The target is a PAS domain-containing protein from Nitrobacteraceae.

Target sequence: MFNRQSKTDLQNASAQATAISRSQAIIEFNLDGTIIKANENFLKALGYTLDEIKGKHHSIFVEPAVHESVAYREFWGNLNRGEFQAGQFKRVAKGGREIWIEASYNPIMDKSGKPFKVIKFATDITARNSKASKPPEK

Starting minibinder: MSRQERFREALRRISELLRAGELTPELVEAIQRYLRENFTETQARILAAFLKYLAEEQRLREAQQ

Predicted structure:
């Protein structure tokens, strides 16, 4: 029966989505870029505790030259207008350690369609960027 | 269209689909197949996590009604 197969497929898809979500680094921001909360995967990947970063600005994860740039202001401006941002980013972990992430920054809309927060899903790709299957930049 | 542009567009389309209506088993399966065939494993994981987040947000909003 198609209904039983469909129910099994939905249950399997939900279980897969849950497992993937548990393996993802997740962090939430106010529209001004200040940190609301972060999950354990994010904290471990970046080397922080929640107390160290809650309420601080996203720029603590970004090189000074980058977070002082026009492009960085435009990045947050785009998010404030409800525009999704996504790609591969170089970031700075605690102690200055370089990390590469693939991430999405997702504006979350209220009932009127106005953004009110940003949720970020990220995966550490530092080791994968060094693999032969990805062309080296140098 | 570049890979990064397709990735961003997929996020937007997922958001629109979920805001417009209830996620069906057929739509979930179709989205997951599309993701596996059109994105890297890492991108597909991010997109699936976003799908789950939006589905949970919808459930919470409905429970408040």
């Amino acid at each position: 029966m198609f209904n039983r197969q469909s129910k099994t497929d939905l249950q399997n898809a939900s279980a897969q989505a849950t497992a993937i979500s548990r393996s993802q680094a997740i962090i939430e921001f106010n529209l001004d870029g200040t940190i609301i909360k972060a999950n354990e995967n994010f904290l471990k990947a970046l080397g922080y505790t929640l107390d160290e970063i809650k309420g601080k600005h996203h720029s603590i994860f970004v090189e000074p030259a980058v977070h002082e740039s026009v492009a960085y202001r435009e990045f947050w401006g785009n998010l404030n207008r409800g525009e999704f941002q996504a790609g591969q980013f170089k970031r700075v972990a605690k102690g200055g350690r370089e990390i590469w992430i693939e991430a999405s920054y997702n504006p979350i809309m209220d009932k009127s369609g106005k953004p009110f927060k940003v949720i970020k899903f990220a995966t550490d790709i530092t080791a994968r960027n060094s693999k032969a299957s990805k062309p080296p930049e140098k | 269209m570049s890979r990064q542009e397709r990735f961003r567009e997929a996020l937007r389309r997922i958001s629109e689909l979920l805001r417009a209506g209830e996620l069906t088993p057929e739509l979930v399966e179709a989205i997951q197949r599309y993701l596996r065939e059109n994105f890297t494993e890492t991108q597909a994981r991010i997109l699936a996590a976003f799908l789950k987040y939006l589905a949970e947000e919808q459930r919470l909003r409905e429970a408040q009604q």

All structures and effects on binding here are computed rather than measured, reflecting how a structure prediction model judges the interface.

## Variant 1: E29→V and A49→G

Binder E29, in helix 2, has no lasting contact with the target, while A49, in helix 3, rests against target F121. The pair underperforms in silico, so the starting design remains the template. No reliable pose emerges. Glycine may cost both a methyl contact and helix stability, but the two substitutions cannot be separated.

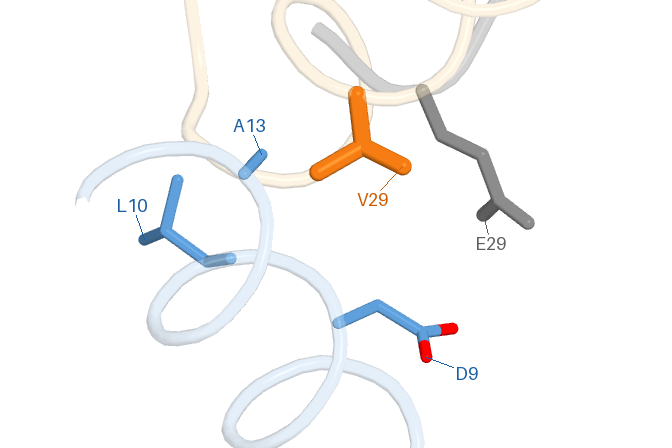
E29→V laid onto the earlier pose near target D9, L10 and A13, with the old side chain gray, the new one orange and target residues blue. Throughout, dashed lines are the polar contacts of just the one model drawn; a bond that most other predictions lack is treated as absent in the text.

## Variant 2: R61→W

R61, late in helix 3, only grazes target M109. With tryptophan here, predicted binding is essentially unchanged, and the template keeps arginine. The indole lies against target K111, a contact that may be too peripheral to matter.

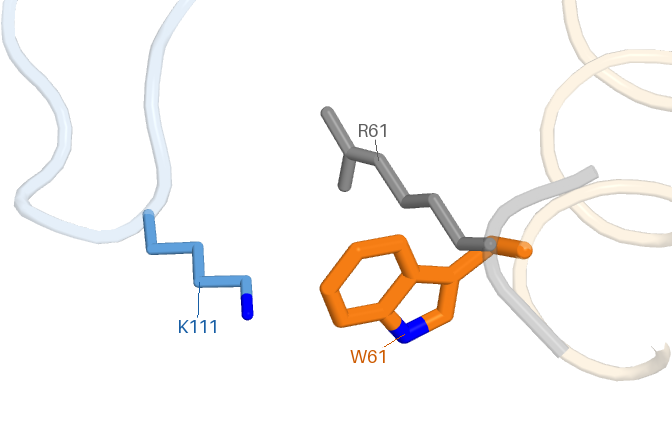
R61→W beside target K111, with the old binder laid onto the new pose.

## Variant 3: A49→I

The helix 3 methyl group that meets target F121 becomes a larger, branched side chain. The predicted loss is large, and alanine stays. The binder can no longer be placed with confidence, probably because the helix passes too close to the target's sheet to accommodate isoleucine.

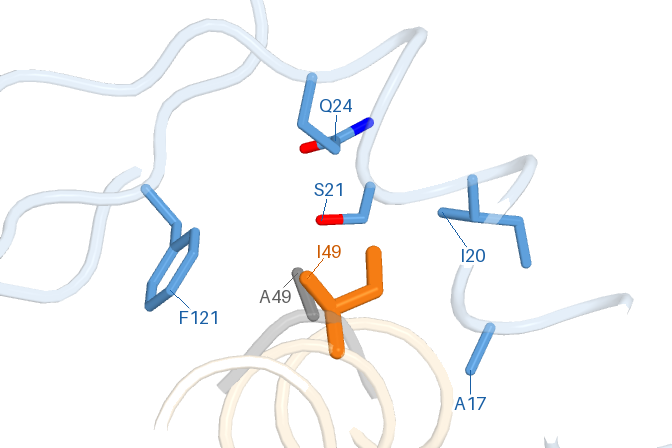
A49→I with target A17, Q24 and F121.

## Variant 4: Y53→F

Y53, in helix 3, lies across target I108, I119 and F121 and hydrogen-bonds to target K117. Removing its hydroxyl leaves the modelled interaction about as strong, and the substitution is not kept. Phenylalanine holds on to I119 and F121 but loses I108 and the hydrogen bond, while binder A49 picks up target Q24. The ring seems to do most of the work.

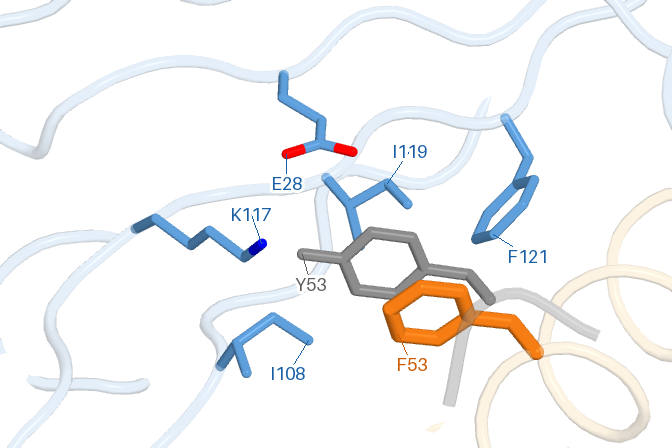
Y53→F among target I108, K117, I119 and F121.

## Variant 5: E57→R

E57, one turn further along helix 3, makes no consistent target contact. The arginine variant outperforms in silico and becomes the template. R57 leans on target I108 and hydrogen-bonds to the backbone of target M109. Its advantage is probably reach combined with the ability to donate a hydrogen bond to a carbonyl, which glutamate cannot do.

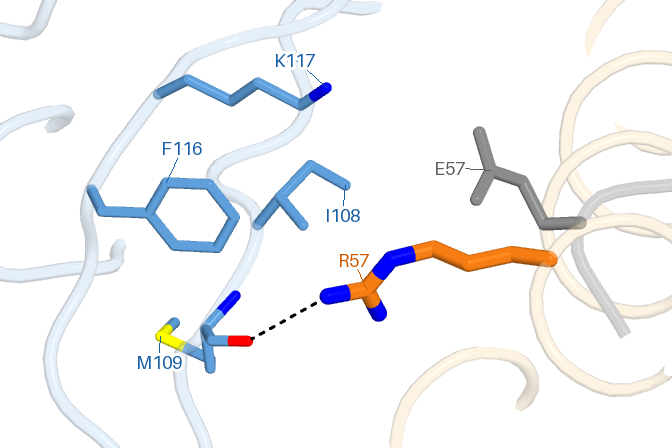
E57→R with target I108, M109, F116 and K117.

## Variant 6: L11→G and I46→V

L11, in helix 1, contacts target F84 and S104, and I46, in helix 3, contacts target E102 and A103. Shortening both is predicted to destabilize the complex severely, so neither change is kept. There is no dependable pose to inspect. Lost hydrophobic packing from either helix could be responsible, as could glycine's flexibility.

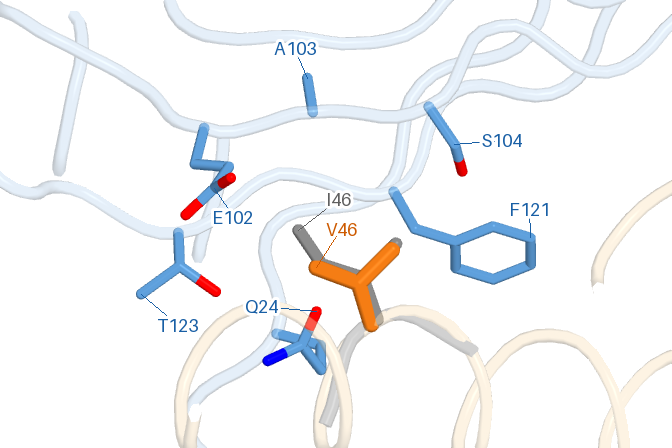
I46→V laid onto the earlier pose near target E102, A103 and S104.

## Variant 7: R61→W

In the template carrying R57, binder R61 has no regular partner on the target. Tryptophan makes no appreciable difference to predicted binding and is left out. It again settles against target K111, so an added contact need not strengthen a modelled interface.

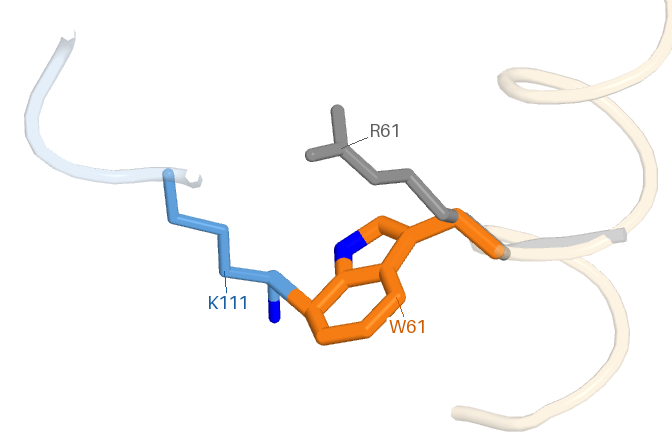
R61→W and target K111, with the old binder superimposed on the new pose.

## Variant 8: Q4→A and F50→P

Q4, in helix 1, brushes target A86 and G87, while F50, in helix 3, sits among target F84, N106 and F121. Predicted binding is sharply reduced, and the template stands. No convincing pose is found. Proline is the likelier culprit, since it removes an aromatic ring and interrupts backbone hydrogen bonding in mid-helix, though it is not tested alone.

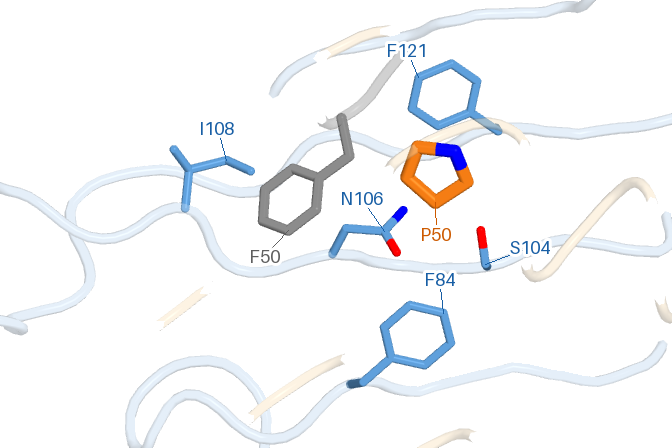
F50→P with target F84, N106 and F121.

## Variant 9: Q4→A and T42→I

Binder Q4, with its light touch on target A86 and G87, now changes alongside T42, which meets target E102 and T123 from the start of helix 3. The result is a predicted gain, and both substitutions enter the template.

A4 makes no lasting contact, while I42 keeps threonine's partners and adds target R128. Elsewhere, binder R8 gains target A86 and binder I46 loses target A103. Isoleucine plausibly fits the aliphatic parts of its polar neighbours better, although alanine may also help by favoring the helix.

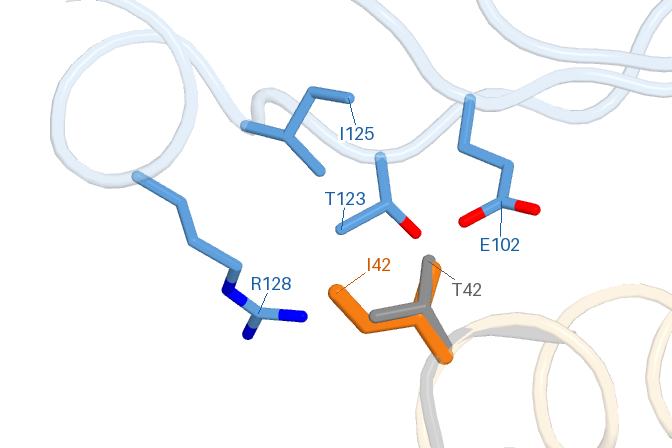
T42→I among target E102, T123, I125 and R128.

## Variant 10: Y53→R

Binder Y53 covers target I108, I119 and F121 in this template. With arginine, the modelled interaction gets much weaker, so tyrosine stays. The binder's placement becomes uncertain. Given that phenylalanine is tolerated, this hydrophobic patch probably suits a ring far better than a flexible, charged chain.

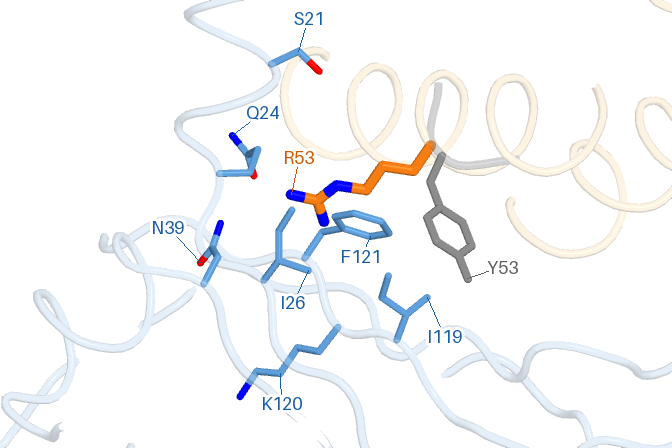
Y53→R laid onto the earlier pose, with target Q24, I26, I119 and F121.

## Variant 11: R8→Y and F50→Q

R8, in helix 1, runs along target F84, Q85 and A86, and binder F50 touches target F84, N106 and F121. This variant underperforms badly in silico and is dropped. It yields no trustworthy pose. Both replacements of F50 accompany large losses, suggesting that its ring matters, but a clash from Y8 cannot be excluded.

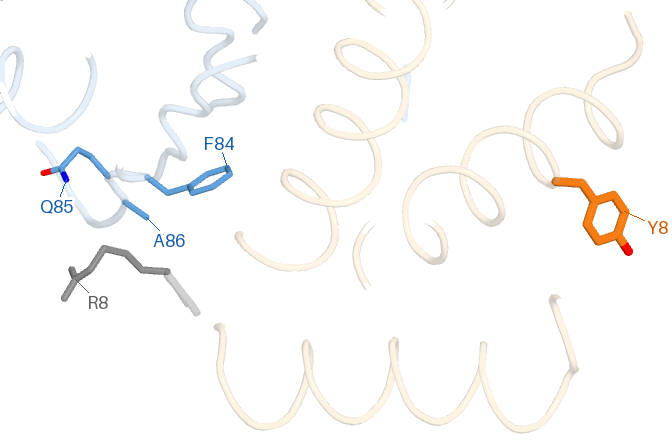
R8→Y laid onto the earlier pose beside target F84, Q85 and A86.

## Variant 12: R12→G and S15→T

R12 and S15, on successive turns of helix 1, both press against target F84. Changing them together brings a large predicted loss, and the template retains both. G12 and T15 only skim the ring. The fit around F84 appears to loosen, perhaps partly because neither glycine nor threonine favors a helix.

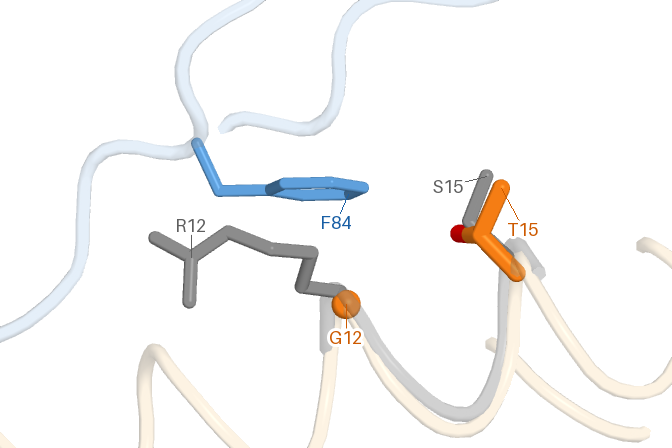
R12→G and S15→T around target F84.

## Variant 13: Y53→L and R61→S

In helix 3, Y53 spans target I108, I119 and F121, whereas R61 just reaches target K111. The substitutions are predicted to destabilize the complex greatly and are discarded. The pose is unresolved. Since position 61 seems peripheral, suspicion falls on leucine, which is hydrophobic but lacks the broad, flat face of tyrosine or phenylalanine.

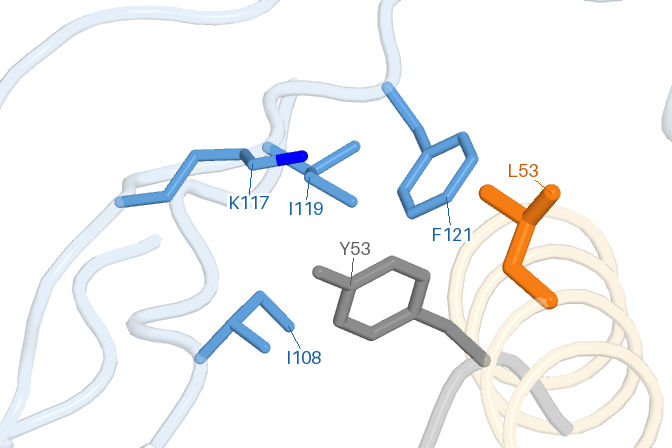
Y53→L with target I108, K117, I119 and F121.

## Variant 14: F7→Y and S15→A

Both sites are in helix 1, with F7 against target A86 and S15 against target F84. Predicted binding falls steeply, leaving the template as it is. The variant only gains a hydroxyl at one site and loses one at the other, yet it has no reliable pose. The tyrosine hydroxyl may be poorly accommodated, but the contacts do not settle the cause.

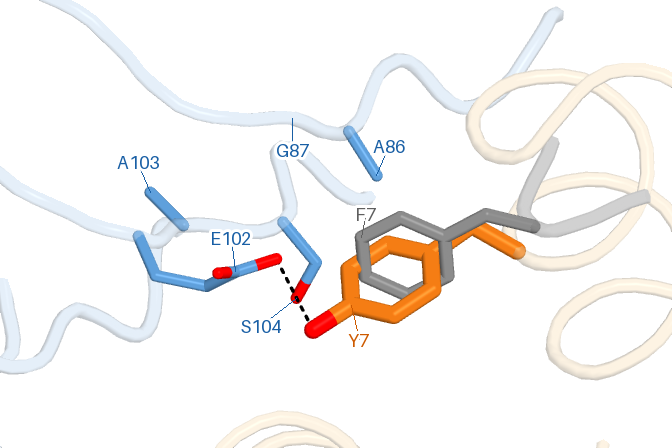
F7→Y near target A86, G87 and E102.

## Variant 15: F7→M and R8→K

Binder F7 contacts target A86, and its neighbour R8 contacts target F84, Q85 and A86. The modelled interaction gets stronger, and this variant becomes the template.

M7 keeps A86, while K8 keeps F84 and Q85. The new contacts arise elsewhere: binder R3 forms a salt bridge with target E102, binder I42 reaches target I125, and binder I46 regains target A103. Flexible methionine or slimmer lysine may let the helices seat better, but neither can be credited alone.

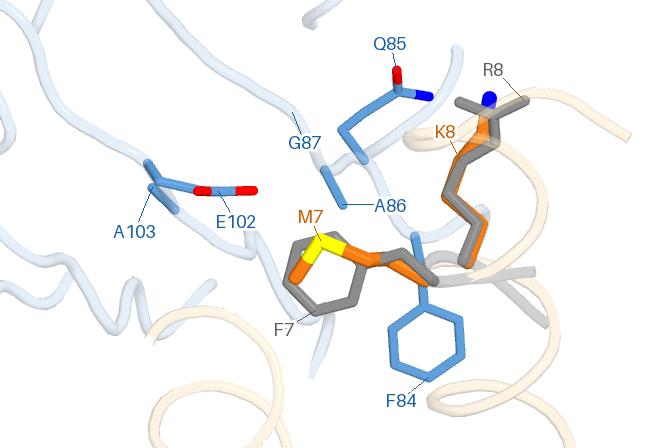
F7→M and R8→K with target F84, Q85, A86 and E102.

## Variant 16: E41→L

E41, early in helix 3, has no persistent target contact. Predicted binding is about the same with leucine, which is not adopted. L41 finds no partner either, which probably explains the indifference. Binder K8 gains target A86 and binder R57 gains target F116, while the salt bridge from binder R3 disappears.

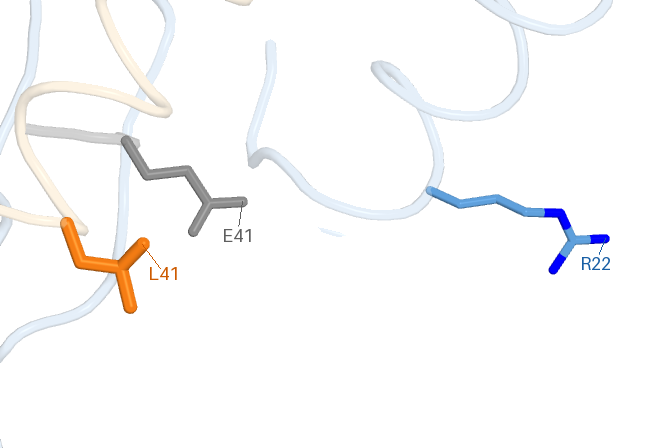
E41→L with target R22.

## Variant 17: S15→N and R19→M

In helix 1, S15 touches target F84 and R19 has no stable target contact. The variant performs on a par with the template in silico and does not replace it. N15 maintains the F84 contact and M19 meets target M109, but binder R3 loses its salt bridge. These changes may offset each other, or each may be minor.

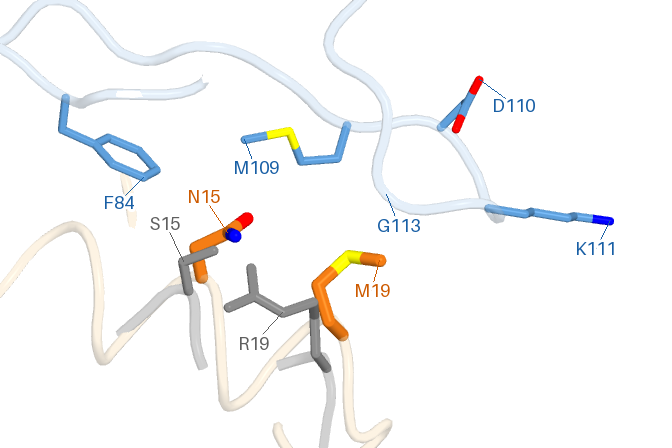
S15→N and R19→M with target F84, M109 and K111.

## Variant 18: S15→N and Q64→E

The same substitution beside target F84 is paired with one at Q64, which ends helix 3 without engaging the target. There is no clear predicted gain or loss, so the template holds. N15 still contacts F84, and E64 remains free. Asparagine appears to be an acceptable substitute for serine here.

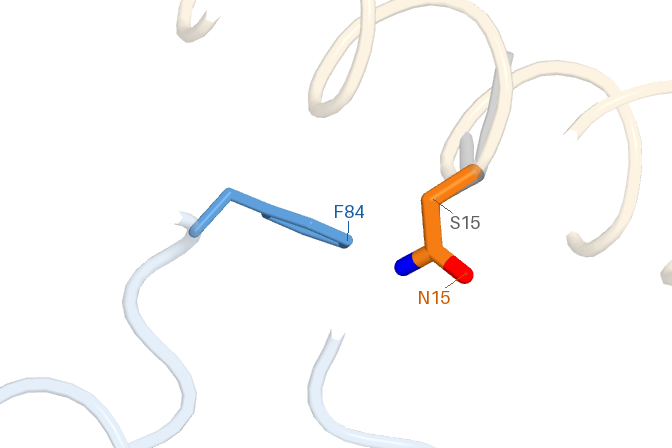
S15→N beside target F84.

## Variant 19: S15→N and L27→R

Binder S15, against target F84, changes together with L27, a helix 2 residue with no sustained target contact. Predicted binding is greatly reduced, and neither substitution is kept.

N15 still meets F84, and R27 has no target partner. Binder Q43 gains contact with target E102 as binder R3 loses its salt bridge. Because N15 is tolerated in the previous two variants, R27 is the likely cause. The contacts explain little, but a charge replacing leucine could disturb the binder's own helical packing.

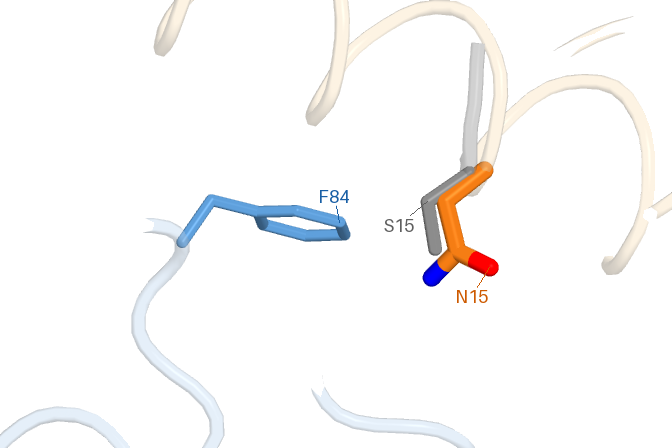
S15→N and target F84, with the old binder laid onto the new pose.

## What the target wants from a binder

The best design is variant 15, which carries Q4→A, F7→M, R8→K, T42→I and E57→R. It far outperforms the starting design in silico, and its interface is predicted with confidence.

Final sequence: MSRAERMKEALRRISELLRAGELTPELVEAIQRYLRENFTEIQARILAAFLKYLAERQRLREAQQ

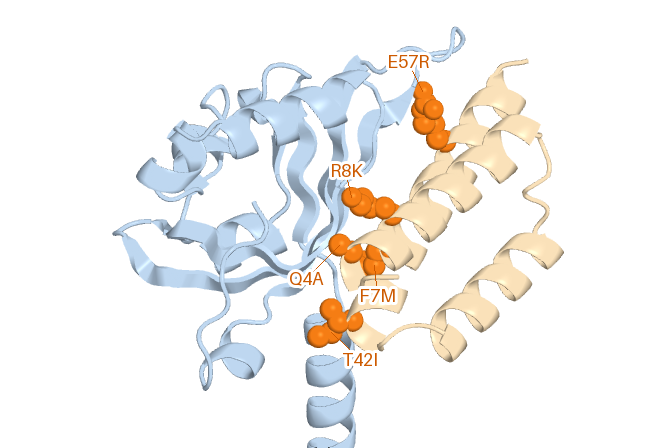
The final complex, with the target pale blue, the binder pale orange and side chains that differ from the start as orange spheres.

The predictions favor a binder that lays helices 1 and 3 against the target's strands and surrounds target F84. On helix 1, K8, L11, R12 and S15 gather around that ring, with asparagine tolerated at position 15. Methionine at 7, beside target A86, is favored in combination with lysine at 8.

On helix 3, the preferred pattern is isoleucine at 42 and 46 near target E102, a small alanine at 49 against target F121, and phenylalanine at 50 between target F84 and F121. Position 53 calls for an aromatic ring over target I119 and F121, with the hydroxyl optional. Arginine at 57 reaches the backbone of target M109 and provides the only predicted gain traced to a single substitution.

The predictions argue against bulk at binder position 49 and arginine at 53. Less directly, the paired substitutions warn against losing the rings at 50 or 53, putting glycine or proline in the contacting helices, and placing a charge at 27. The changes tried at peripheral positions 19, 41, 61 and 64 bring no predicted benefit, even when they add a contact.